User: What surface does this minibinder cover on its target, a DUF1877 domain-containing protein from Planctomycetota?

Target: MGILSDFFIADPTRAPNYAGGDAFDAADQCQLKSITPLQAAQFLAVLRGREYDVDLLGEFQLITPEDAEEWTTTVPQDMLEGLARIGDVEITDIAAQFAQATAEELGWSPDDFAPIVADLSTLARRAAETGKEMYLWNSL

Starting binder: MRRFLRRILRIFRKVLDYADGNRNAARLIRAILDRIKKALLREAEEEARHDPEDEDEDDDPDDIFDRRR

Modelled complex:
């Protein structure tokens, strides 16, 4: 059991109302588990081709007020752009790098990550095509 | 769930030590830590009401590994 973790795309005015996404288009969300901004920042480091630095966490901005067990952050625009640029030939290598970056926390295999990378890339391309931004929602 | 939350809590505490000088990162980390601490406390209170106390840390953070598959 992990923390519910939805990457989703939306207009900024709608994003704080995500709350699990029932009123949001299924194509505008990628529902995962155990991906907090800590893991997402590690993905960003991979996409930038740089070592992880805690400063990357500061690029994910909290947009929801204090709730007991839910929160939403922004996903940095260059992370969205990096995800959108992932081509089919890159998926296996990027999945391996995501797995390695989060191995201490998750221990998932590159095979586990390959469909996640593909789904996030598809979501990011859809954001670019529809003029939406990307967000990360977590619920305990 | 306790094992994963405790592991994430421990990692965020360590990362907070390195967030010196980055106020946005520190603020996010503290907000997440606060929510995780509250969730762990709520779980512990619920367990005390339903079962004999089991506060023995049987969720070793180094062992939260295997429910992902």

Advisor: Two binder helices lie across the target's hydrophobic P37, L38, L57 and W71, bordered by acidic residues. All structures and binding outcomes here are computed, not measured.

User: Binder D34 has no steady target contact. Is D to K at position 34 predicted to gain affinity?

Advisor: No, predicted affinity is about unchanged. Lysine finds no lasting partner either, so the starting design remains the incumbent, the best so far.

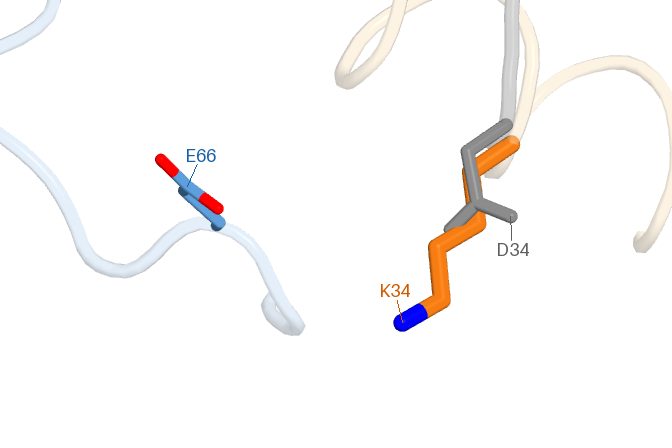
D to K at position 34 with target E66; close-ups show old side chains gray, new ones orange and target residues blue. Dashes in these pictures mark polar contacts in a single prediction; the text goes by what most predictions agree on, which may be fewer bonds.

User: Binder R68 also lacks a steady partner. What happens with R to T at position 68?

Advisor: Predicted affinity holds steady. Threonine engages nothing either, and the change is dropped.

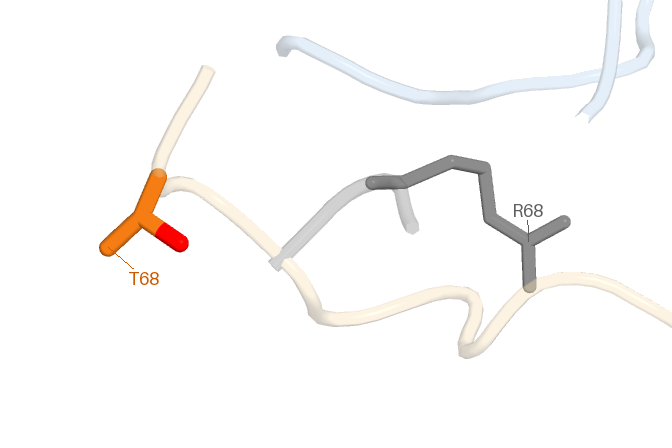
R to T at position 68, superimposed, with no target residue close enough to draw.

User: Does R to H at position 68 make a weaker or stronger partner?

Advisor: Apparently neither, in the model. Histidine only grazes target K33, so arginine stays.

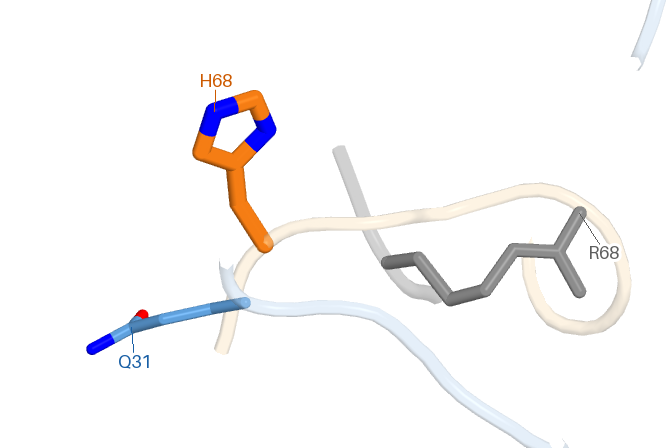
R to H at position 68, superimposed, with target Q31.

User: Binder R69 has no stable contact. Does R to F at position 69 do anything to binding?

Advisor: Not really, it's predicted to be neutral and isn't kept. The variant's placement is uncertain, leaving its contacts unknown.

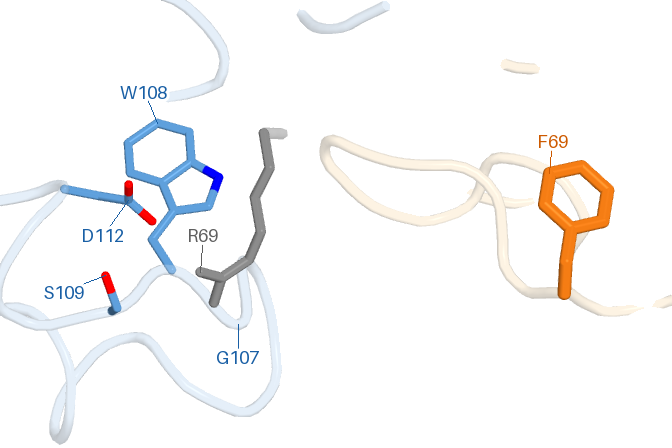
R to F at position 69 on the earlier pose, with target W108 and D112.

User: Binder I29 rests against target L57. Is binding preserved, improved or reduced following I to T at position 29?

Advisor: Preserved, by prediction. Threonine hardly reaches L57, suggesting this contact matters little. The incumbent stands.

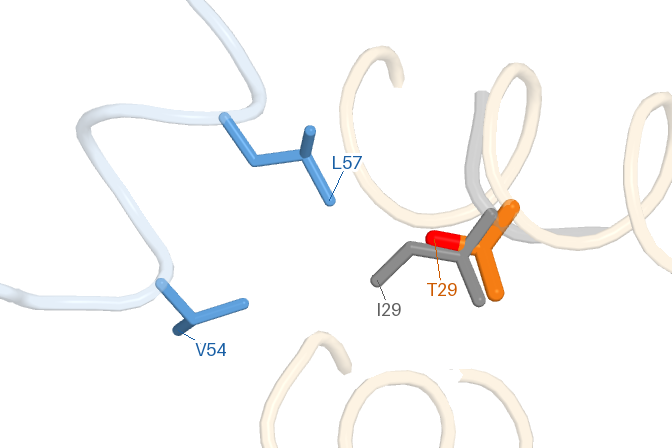
I to T at position 29 with target V54 and L57.

User: Binder R7 brushes target E104 and E105, I32 sits against target P37 and W71, and A39 grazes target L140. Do R to K at position 7, I to L at position 32 and A to L at position 39 gain affinity?

Advisor: No, they reduce predicted affinity and are discarded. The variant can't be placed reliably, so contacts don't identify the cause.

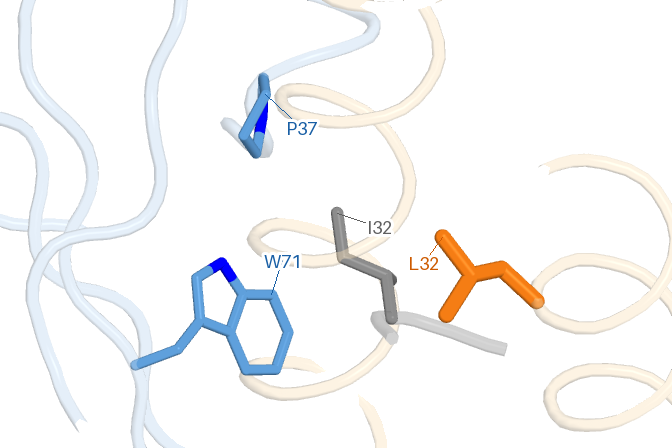
I to L at position 32 on the earlier pose, with target P37 and W71.

User: Binder V15 leans on target V54. What happens with V to Q at position 15?

Advisor: Predicted affinity rises, making this the incumbent. Glutamine lies against target L38 and Y52 and hydrogen-bonds to Y52. Its longer, polar-tipped side chain probably reaches a partner that valine cannot.

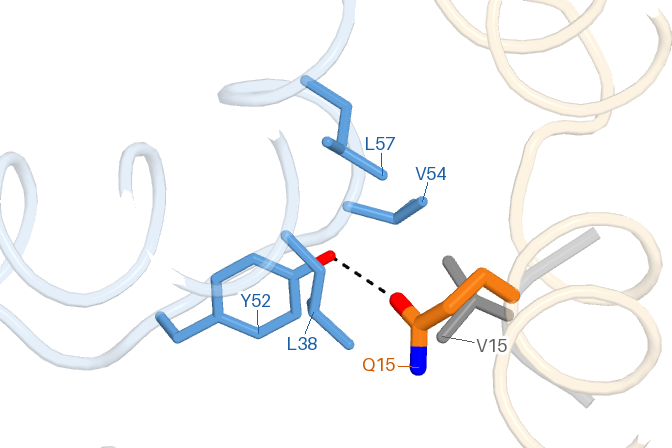
V to Q at position 15 with target L38, Y52 and V54.

User: Binder I32 contacts target P37 and W71, while I36 and K38 skim target L140 and D67, respectively. Is a variant with I to L at position 32, I to T at position 36 and K to E at position 38 weaker or stronger?

Advisor: Weaker, the model suggests, so it's dropped. Leucine and threonine keep the old contacts, glutamate has none, and the binder shifts. Added negative charge may suit this acidic surface poorly, but no change is isolated.

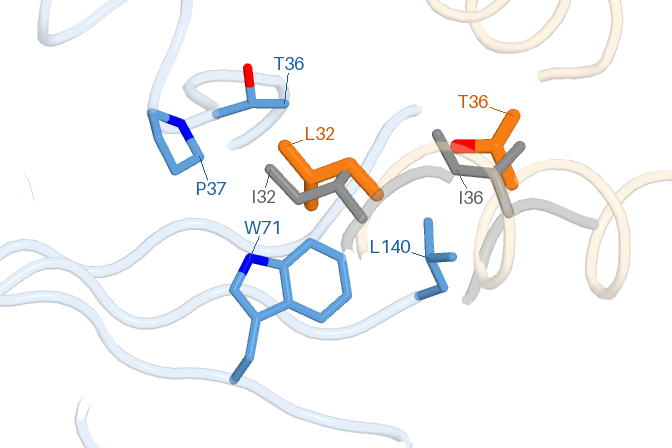
I to L at position 32 and I to T at position 36 with target P37, W71 and L140.

User: Binder A25 meets target L57, L28 meets target P37 and T73, and I32 meets target P37 and W71. Do A to E at position 25, L to Q at position 28 and I to V at position 32 affect binding?

Advisor: Yes, they greatly weaken predicted binding and aren't kept. No dependable arrangement emerges. Putting polar groups into a hydrophobic patch while shortening a neighbor plausibly disrupts it.

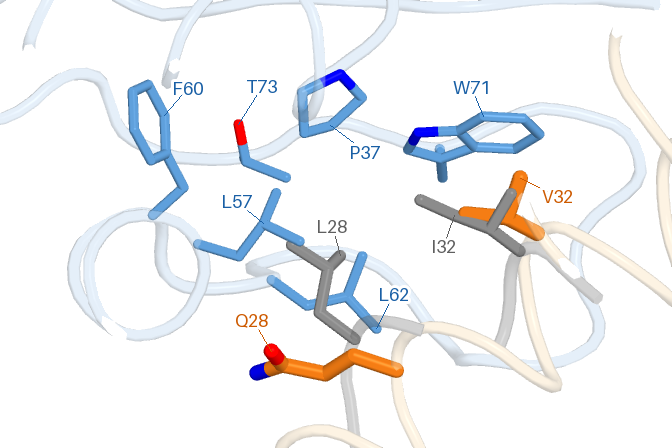
L to Q at position 28 and I to V at position 32 on the earlier pose, with target P37, L57 and W71.

User: Binder A19 just reaches target V54. Is binding preserved, improved or reduced following A to Y at position 19?

Advisor: Reduced, by prediction, so alanine stays. Tyrosine contacts target V54 and hydrogen-bonds to target D55, but binder Y18 loses V54 and binder F12 loses target T36. The bulky ring may unsettle existing packing.

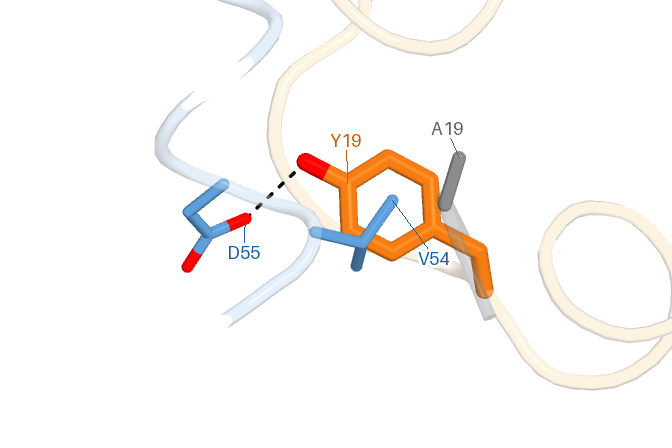
A to Y at position 19 with target V54 and D55.

User: Binder R7 now hydrogen-bonds to the backbone of target E104 and E105, Y18 rests on target V54, and A31 on target E66. Do R to K at position 7, Y to F at position 18 and A to V at position 31 gain affinity?

Advisor: Yes, predicted affinity improves greatly, and all three enter the incumbent. Lysine and phenylalanine touch their partners only lightly, while valine adds target L62. Extra hydrophobic packing may help, though no single change can take the credit.

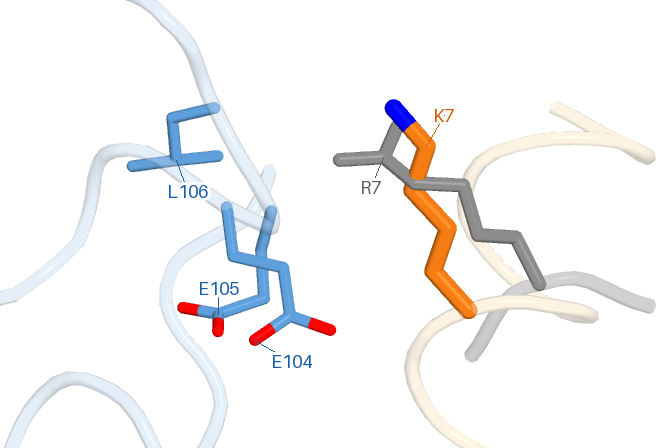
R to K at position 7 with target E104, E105 and L106.

User: Binder M1 skims target M1 and G2, Q15 hydrogen-bonds to target Y52, and L28 contacts target P37 and T73. What happens with M to L at position 1, Q to V at position 15 and L to F at position 28?

Advisor: Predicted affinity falls sharply, and the incumbent stays. The variant's placement is unreliable. Valine cannot make glutamine's hydrogen bond, and phenylalanine may crowd leucine's site.

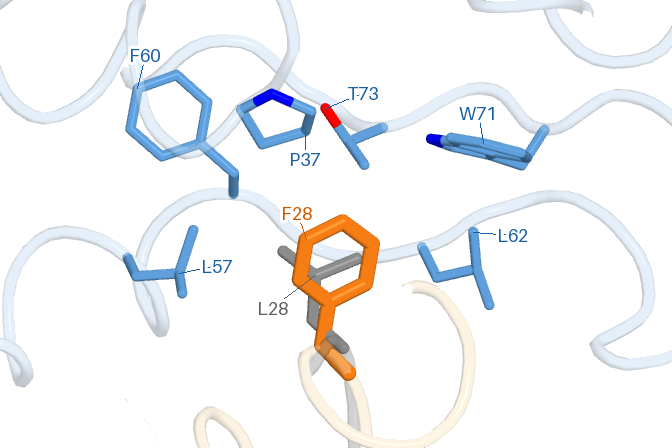
L to F at position 28 with target P37, L57 and T73.

User: Binder M1 skims target M1 and G2, R35 bonds to the backbone of target E66 and A68, and R67 grazes target K33. Is a variant with M to S at position 1, R to K at position 35 and R to I at position 67 weaker or stronger?

Advisor: Apparently neither, as modelled, so it isn't adopted. Serine touches target M1, lysine retains the backbone bonds, and isoleucine meets target L32, D112 and I116. Losses elsewhere may offset the additions.

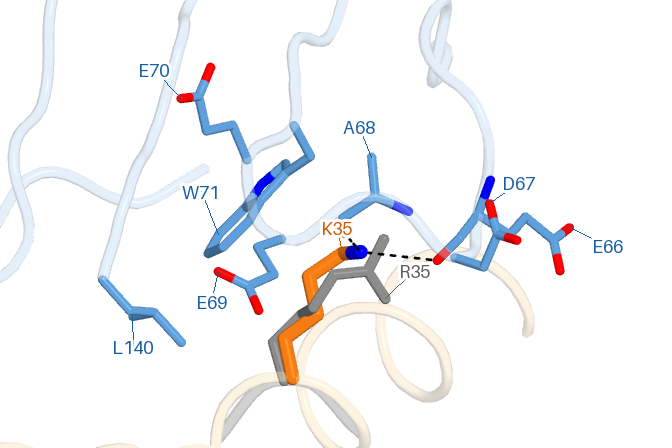
R to K at position 35 with target E66, A68 and W71.

User: Binder F4 nestles among target I3, S34, T36, E105 and L106, D58 has no steady partner, and R67 grazes target K33. Do F to Y at position 4, D to N at position 58 and R to I at position 67 affect binding?

Advisor: Not really, they're predicted to be neutral and are dropped. Tyrosine contacts only target G2 and I3, asparagine stays free, and isoleucine reaches target W108 and D112. Gains and losses may cancel.

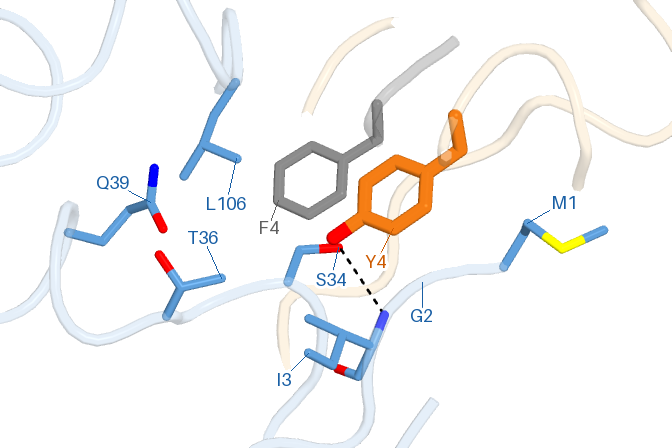
F to Y at position 4 with target G2, I3 and L106.

User: Binder N22 hydrogen-bonds to target D55, V31 contacts target L62 and E66, and I32 contacts target P37 and W71. Is binding preserved, improved or reduced following N to Q at position 22, V to R at position 31 and I to V at position 32?

Advisor: Greatly reduced, by prediction, so none is kept. Arginine bonds to the backbone of target T64 and P65, but glutamine loses the D55 bond and valine loses P37. Those losses probably outweigh the additions.

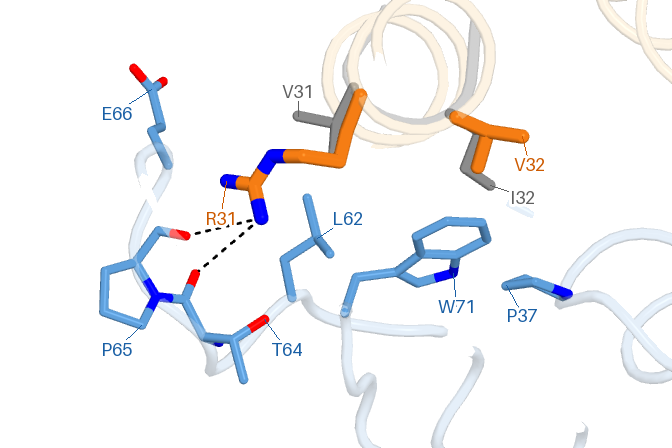
V to R at position 31 and I to V at position 32 with target P37, L62 and W71.

User: Binder I11 touches target L38 and E105, K14 has no steady partner, and R67 grazes target K33. Do I to A at position 11, K to R at position 14 and R to I at position 67 gain affinity?

Advisor: Yes, predicted affinity improves, giving a new incumbent. Alanine retains only E105, while arginine forms salt bridges with target E104 and E105. Isoleucine lies against target W108 and I116, its backbone bonding to that of K33. Earlier variants carrying it were neutral, so the salt bridges are a plausible, unisolated cause.

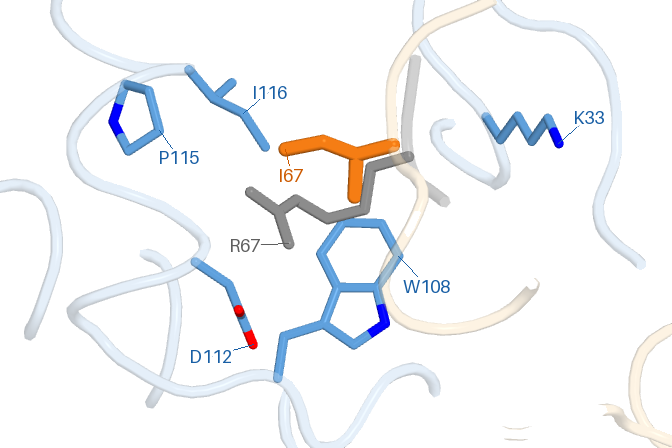
R to I at position 67 with target K33, W108 and I116.

User: Binder L28 sits among target P37, L57, L62 and T73. What happens with L to R at position 28?

Advisor: Predicted affinity plummets, so leucine stays. The model finds no trustworthy arrangement, probably because a long, charged side chain fits this largely hydrophobic pocket poorly.

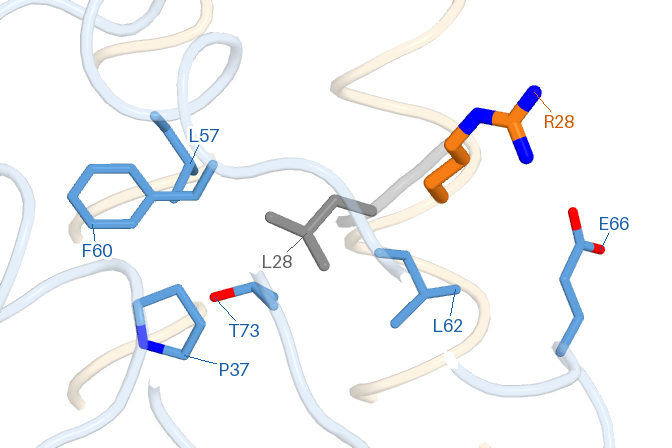
L to R at position 28 on the earlier pose, with target P37, L57, L62 and T73.

User: Which design is best overall, and what does this target want?

Advisor: The incumbent, predicted to bind far better than the start, carries K7, A11, R14, Q15, F18, V31 and I67: MRRFLRKILRAFRRQLDFADGNRNAARLIRVILDRIKKALLREAEEEARHDPEDEDEDDDPDDIFDIRR

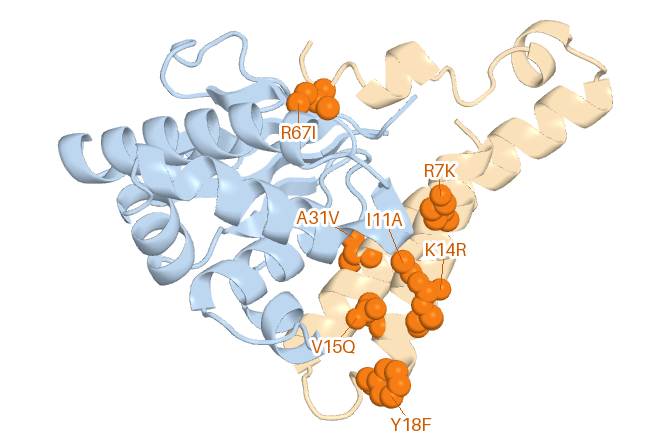
The final complex, target pale blue and binder pale orange, with changed side chains as orange spheres.

The predictions favor a hydrophobic center: binder L28 in the pocket around target P37 and L57, I32 against target W71, and V31 beside target L62. Every variant replacing binder L28 or I32 fares worse, though only arginine at 28 is tested alone.

Around that center, they favor polar side chains with definite partners, most clearly binder Q15 with target Y52. With less direct evidence, they also favor binder R14 beside target E104 and E105, N22 bonding to target D55, and a basic residue at 35 reaching the target backbone.

They argue against positive charge at binder position 28 and tyrosine at 19, while the changes tried at 29, 34, 68 and 69 make little predicted difference.